The starting design is a 124-residue nanobody against a prophage regulatory protein from Hyphomicrobiales, or possibly one domain of it.

Target sequence: MTQRCTSEDSVILIAAKEVSRLTSLSRTQIDRYRMDGRFPVPVVLGGKRMAFVKAEVIAWIEDRIANHRKKT

Starting nanobody: QVQLVETGGGLVQPGGSLRLSCTASGFTNKFSRMNWVRQAPGKGLEWLSLISPDGNEISYADSVKGRFTISRDNAKNTLYLQMNSLQPDDTAVYFCARSWGGPIRDRLRGLDHWGQGTQVTVSS

Every structure and binding effect described here is a computational prediction rather than a measurement.

The nanobody sits mainly by its CDR3. Its Trp100 lies between a target loop (Arg38, Phe39, Pro40) and a target helix (Ala59, Trp60, Asp63), while its Gly101 makes a backbone-to-backbone hydrogen bond with target Gly37. Binder Ile104 and Arg109 rest against target Asp36. Binder Arg98 forms a salt bridge with target Asp63, which also has the like-charged binder Asp112 nearby. From CDR1, Phe31 covers target Ala55, Glu56 and Ala59. Farther along that helix, target Asn67 meets binder His113 and hydrogen-bonds to the backbone of framework Val2.

Trial 1 is W100H/G101R, and with this pair the binder is predicted to bind less avidly. Neither new residue can be placed reliably. Histidine offers less nonpolar surface than tryptophan, and arginine adds bulk where the backbones meet, so either could be responsible. The starting design remains the incumbent.

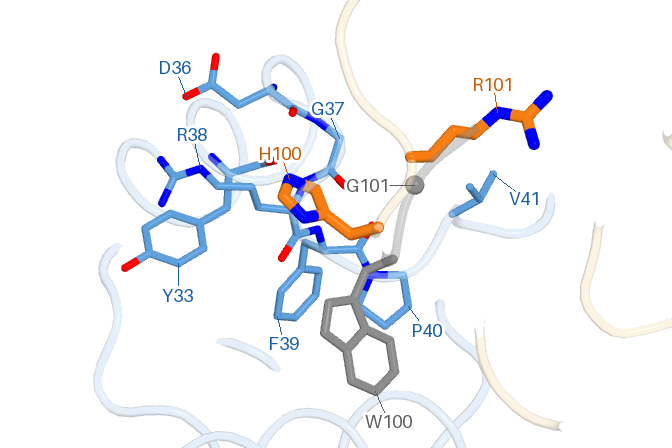
W100H/G101R laid onto the earlier pose near target Gly37, Arg38, Phe39 and Pro40, with old side chains in gray, new ones in orange and target residues in blue. Dashes in these pictures mark polar contacts in a single prediction; the discussion ignores those that don't recur across predictions.

Carrying F31Y/P103G in trial 2, the modelled complex appears more stable than the incumbent. Binder Tyr31 covers the same helix residues as phenylalanine did. In CDR3, Pro103 had no lasting contact, and glycine only grazes target Met35, Asp36 and Gly37. Nearby, however, binder Ile104 trades its packing on target Asp36 for a backbone hydrogen bond with Met35, and binder Gly110 gains one with Asp36. Removing the proline may let the loop settle, though this trial cannot separate the substitutions. Both are carried forward.

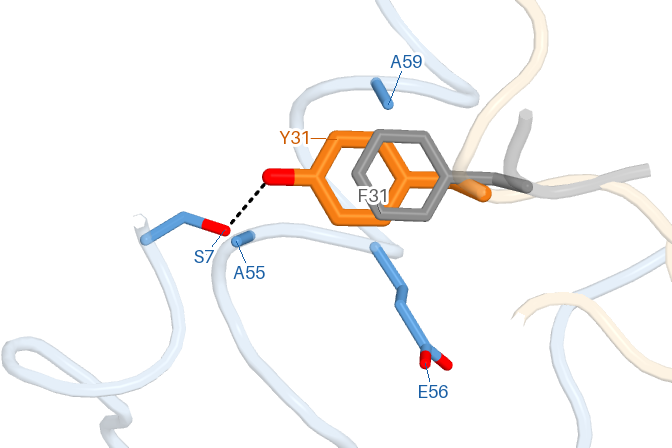
F31Y beside target Ala55, Glu56 and Ala59.

Introducing G101L in trial 3 sharply lowers predicted affinity. The glycine was bonded to the backbone of target Gly37, whereas the leucine has no dependable placement. Such a close approach probably leaves little room for a large side chain, and Gly101 stays.

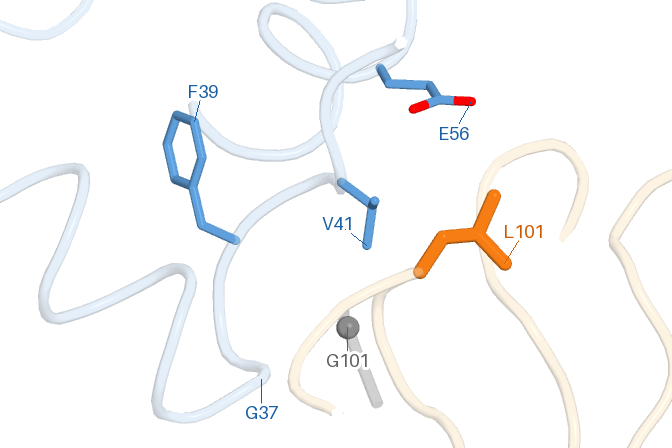
G101L with target Gly37, Phe39, Val41 and Glu56.

With R33Y in trial 4, the binder is expected to bind more avidly. The CDR1 arginine only brushed target Val41, while tyrosine packs against it, and an aromatic ring plausibly suits this nonpolar side chain better than a charged group does. Binder Arg105 also gains a salt bridge with target Asp36. R33Y joins the incumbent.

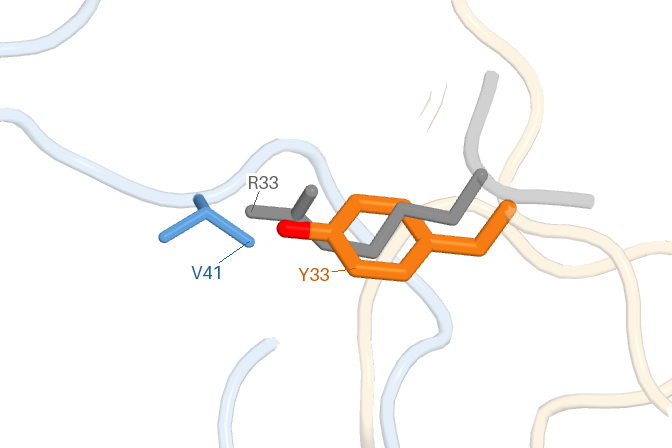
The binder's R33Y beside target Val41.

Trial 5 carries S99Y/G102Y, and the computed complex appears far less stable. Both original CDR3 residues lightly touched target Gly37, and the positions of the tyrosines are uncertain. Crowding against the target loop is a reasonable guess, but it cannot be pinned on either ring. The pair is dropped.

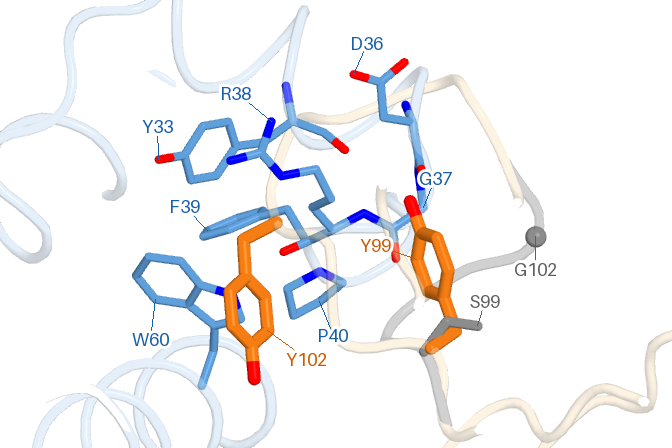
S99Y/G102Y laid onto the earlier pose, with target Asp36 through Pro40 and Trp60.

Introducing G110Y in trial 6 greatly reduces predicted affinity. Binder Gly110 had a backbone hydrogen bond with target Asp36. Tyrosine instead lies against target Asp36 and Arg38 and hydrogen-bonds to the latter, while binder Arg109 loses its packing on Asp36. The new contacts apparently do not repay the disturbance to the old ones, so the glycine is kept.

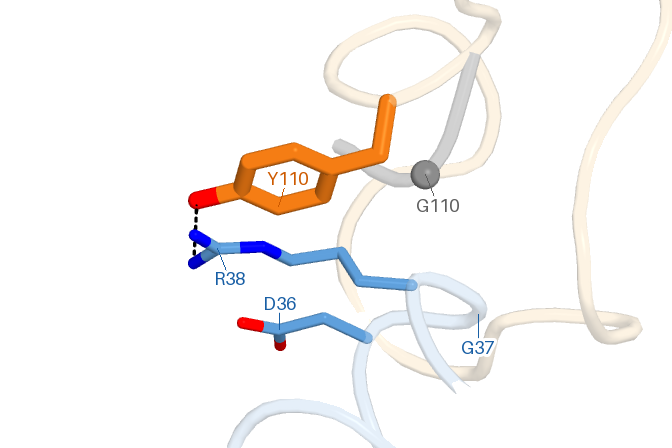
G110Y with target Asp36, Gly37 and Arg38.

With W100L in trial 7, the binder is predicted to bind far less avidly. In the incumbent, Trp100 spans the target's loop and helix and also bonds through its backbone to target Gly37. Leucine finds no well-defined position. It is hydrophobic, but probably too small and the wrong shape to replace a broad, flat indole. Trp100 stays.

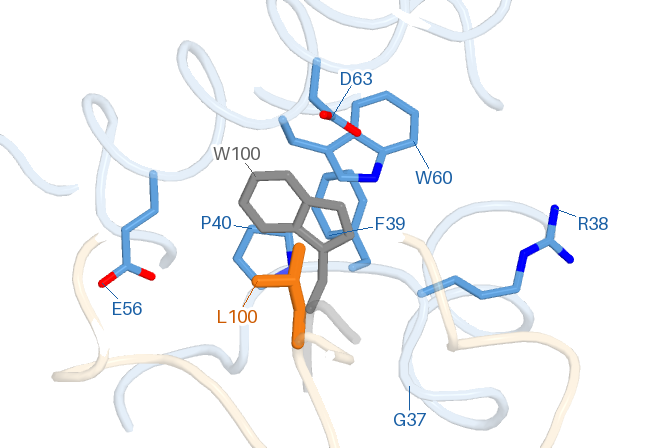
W100L among target Gly37, Arg38, Phe39, Pro40, Trp60 and Asp63.

Carrying R98K in trial 8, the modelled complex appears about as stable as the incumbent. Lysine keeps the positive charge but loses the salt bridge to target Asp63 and makes no persistent contact. Binder His113 picks up a hydrogen bond to Asp63, which may compensate, or the bridge may simply contribute little. The incumbent keeps Arg98.

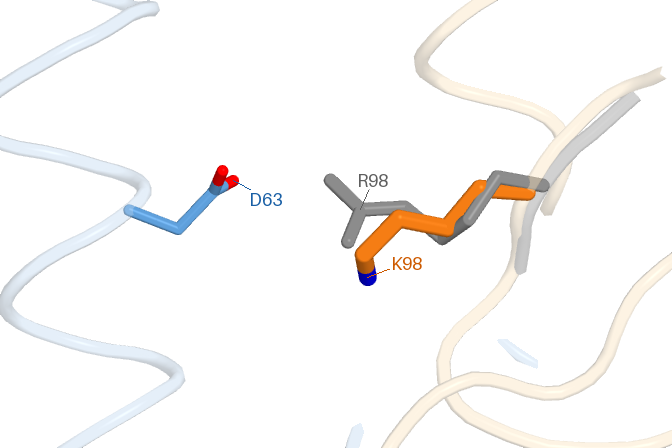
R98K beside target Asp63.

Introducing R105K in trial 9 leaves predicted affinity about where it was. The CDR3 arginine's salt bridge with target Asp36 gives way to a glancing contact between lysine and target Met35. This suggests that the bridge is dispensable, and the incumbent is unchanged.

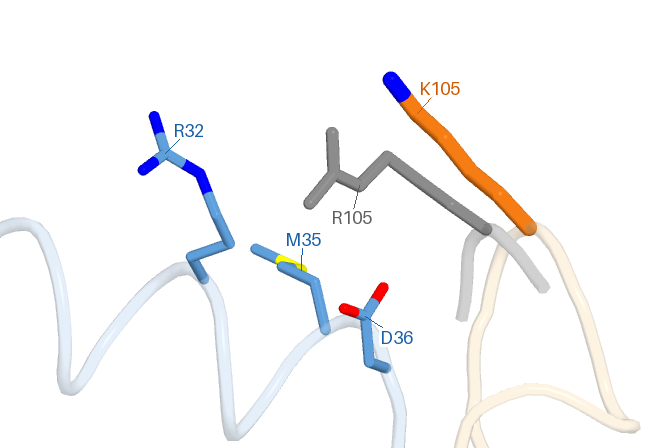
R105K with target Arg32, Met35 and Asp36.

With I104L in trial 10, the binder is expected to bind much as before. Both isomers rest on target Met35 and make the same backbone hydrogen bond to it from CDR3. Where the side chain branches seems unimportant here, and Ile104 is retained.

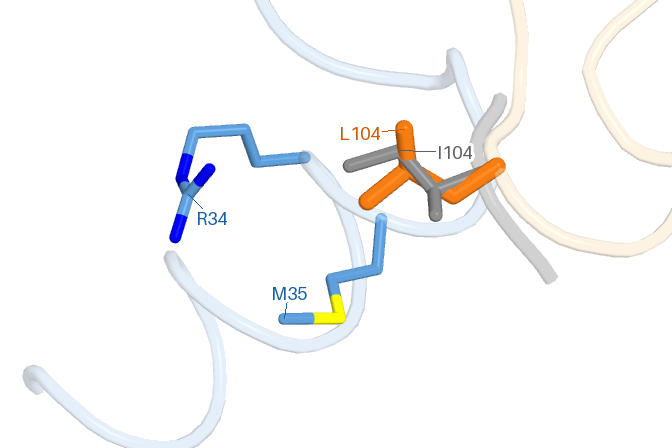
I104L beside target Arg34 and Met35.

Trial 11 carries R105E, and the computed complex appears about as stable as the incumbent. Glutamate reverses the charge, gives up the bridge to target Asp36 and finds no lasting partner on the target. Taken with the lysine result, this implies that binder position 105 contributes little, and that its salt bridge is unlikely to explain the gain from R33Y. Arg105 remains.

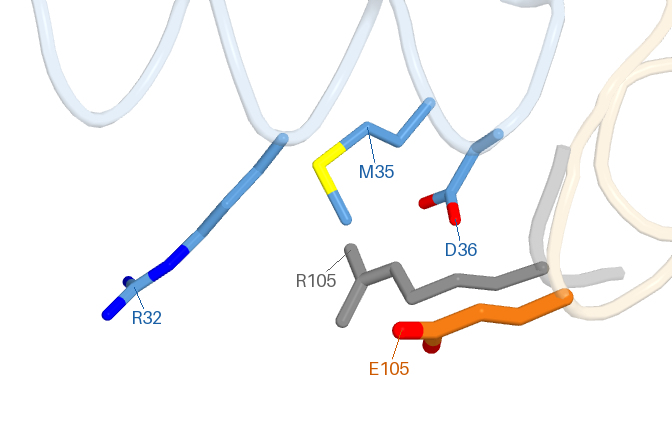
R105E with target Arg32, Met35 and Asp36.

Introducing S99G/R109E in trial 12 lowers predicted affinity by a wide margin. Binder position 99 skims target Gly37 either way. In the incumbent, Arg109 both packs against target Asp36 and forms a salt bridge with it, despite lying near target Arg38. Glutamate keeps the packing but puts a negative charge beside Asp36. Repulsion is a likely explanation, although a glycine at 99 could also loosen the loop. Neither is kept.

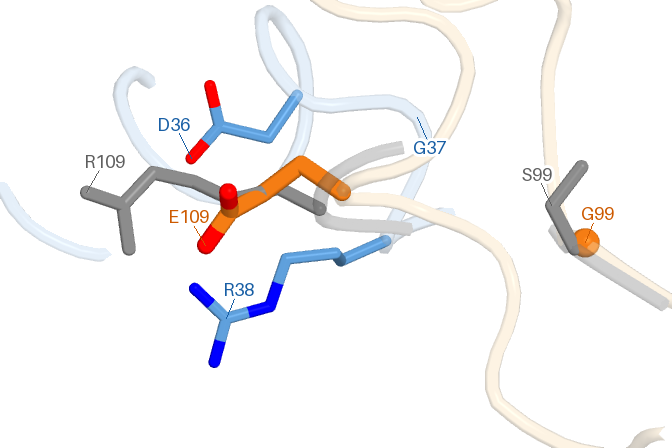
S99G/R109E with target Asp36, Gly37 and Arg38.

With G110R/D112N in trial 13, the binder is predicted to bind much less avidly. Before the change, binder Gly110 bonded to the backbone of target Asp36 and binder Asp112 sat near target Asp63. Neither replacement can be located with confidence. Asparagine should in principle ease the repulsion, and the G110Y result makes bulk at 110 the likelier problem, but D112N is not tested alone. The incumbent stands.

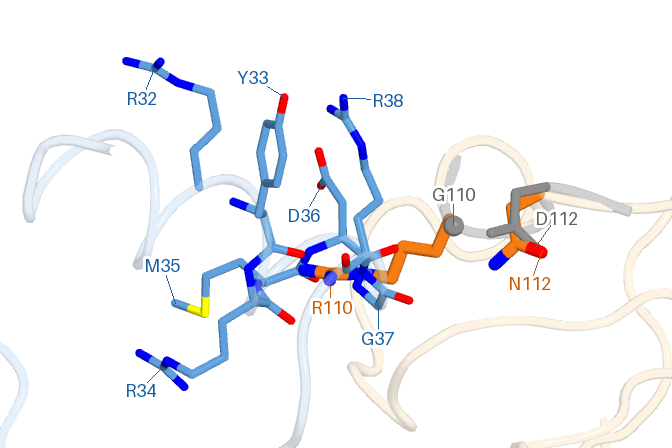
G110R/D112N laid onto the earlier pose, with target Arg32 through Arg38.

Carrying G102P in trial 14, the modelled complex appears more stable than the incumbent. Glycine grazed target Gly37, and proline adds only a light touch on target Val41, so contacts explain little. Proline restricts the backbone and may hold CDR3 near its bound shape without the bulk of the tyrosine tried earlier. G102P is carried forward.

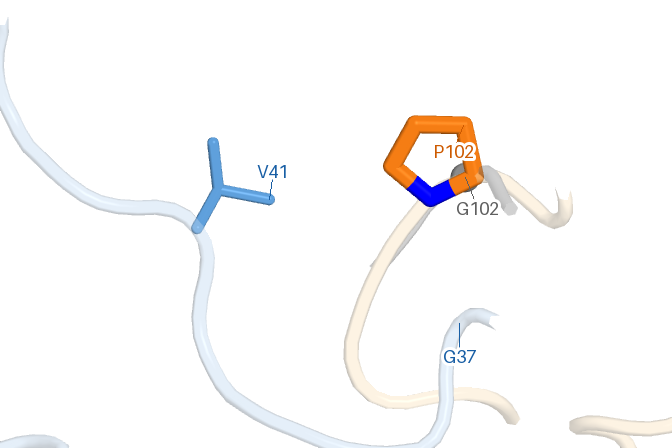
G102P beside target Gly37 and Val41.

Introducing Y31F in trial 15 keeps predicted affinity roughly level. The CDR1 tyrosine now lies on target Glu56 and Ala59, and phenylalanine covers these along with Ala55. The hydroxyl seems to add little, which points to P103G as the likelier source of the gain in trial 2. Tyr31 stays.

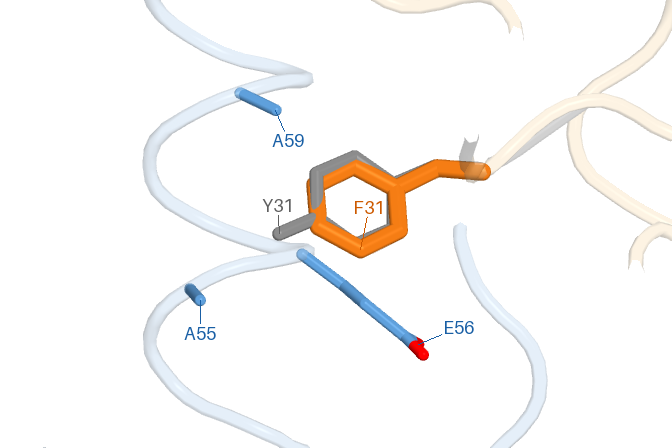
Y31F with target Ala55, Glu56 and Ala59.

With W100F in trial 16, the binder is predicted to bind less avidly. Phenylalanine preserves the backbone bond to target Gly37 and the packing on Phe39, Pro40, Ala59, Trp60 and Asp63, but no longer reaches Arg38. A smaller aromatic ring seems to fill this site only partly, so Trp100 is kept.

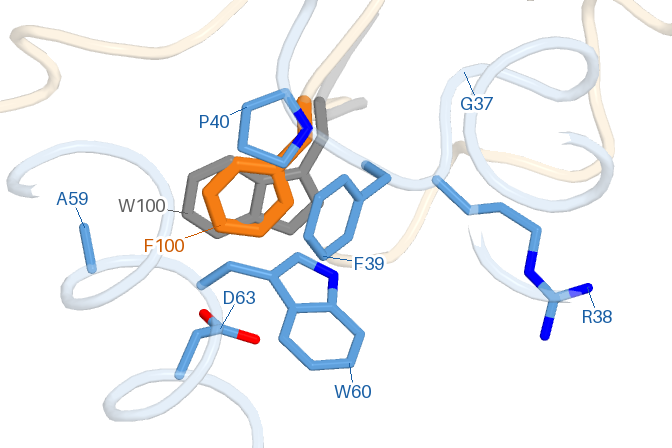
W100F among target Gly37 through Pro40, Ala59, Trp60 and Asp63.

The best design overall is the start plus F31Y/R33Y/G102P/P103G. It ranks far above the starting nanobody, and its interface is predicted with confidence.

Final sequence: QVQLVETGGGLVQPGGSLRLSCTASGFTNKYSYMNWVRQAPGKGLEWLSLISPDGNEISYADSVKGRFTISRDNAKNTLYLQMNSLQPDDTAVYFCARSWGPGIRDRLRGLDHWGQGTQVTVSS

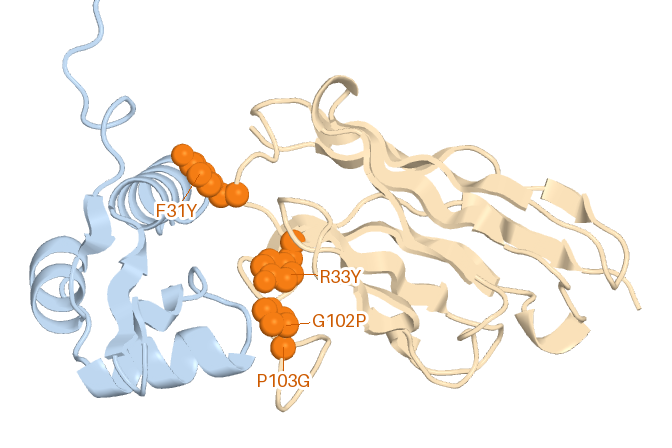
The whole final complex, with the target in pale blue, the binder in pale orange and side chains that differ from the start as orange spheres.

For this target, the predictions favor tryptophan at binder position 100, reaching from the target's Arg38 to Pro40 loop across to its helix around Trp60. They also favor a CDR3 whose backbone can hydrogen-bond along target Met35, Asp36 and Gly37, with glycine at 101 and 110, proline at 102 and probably glycine at 103. In CDR1, tyrosine at 33 suits target Val41, and either phenylalanine or tyrosine serves at 31. Arginine at 109 looks worth keeping opposite target Asp36.

There is more latitude at binder position 98, which accepts lysine, at 104, which accepts leucine, and at 105, which accepts either charge. The predictions argue against shrinking Trp100 or adding bulk at 101 or 110. On the less certain evidence of paired substitutions, they also disfavor large rings at 99 and 102 together, and a negative charge at 109 facing target Asp36.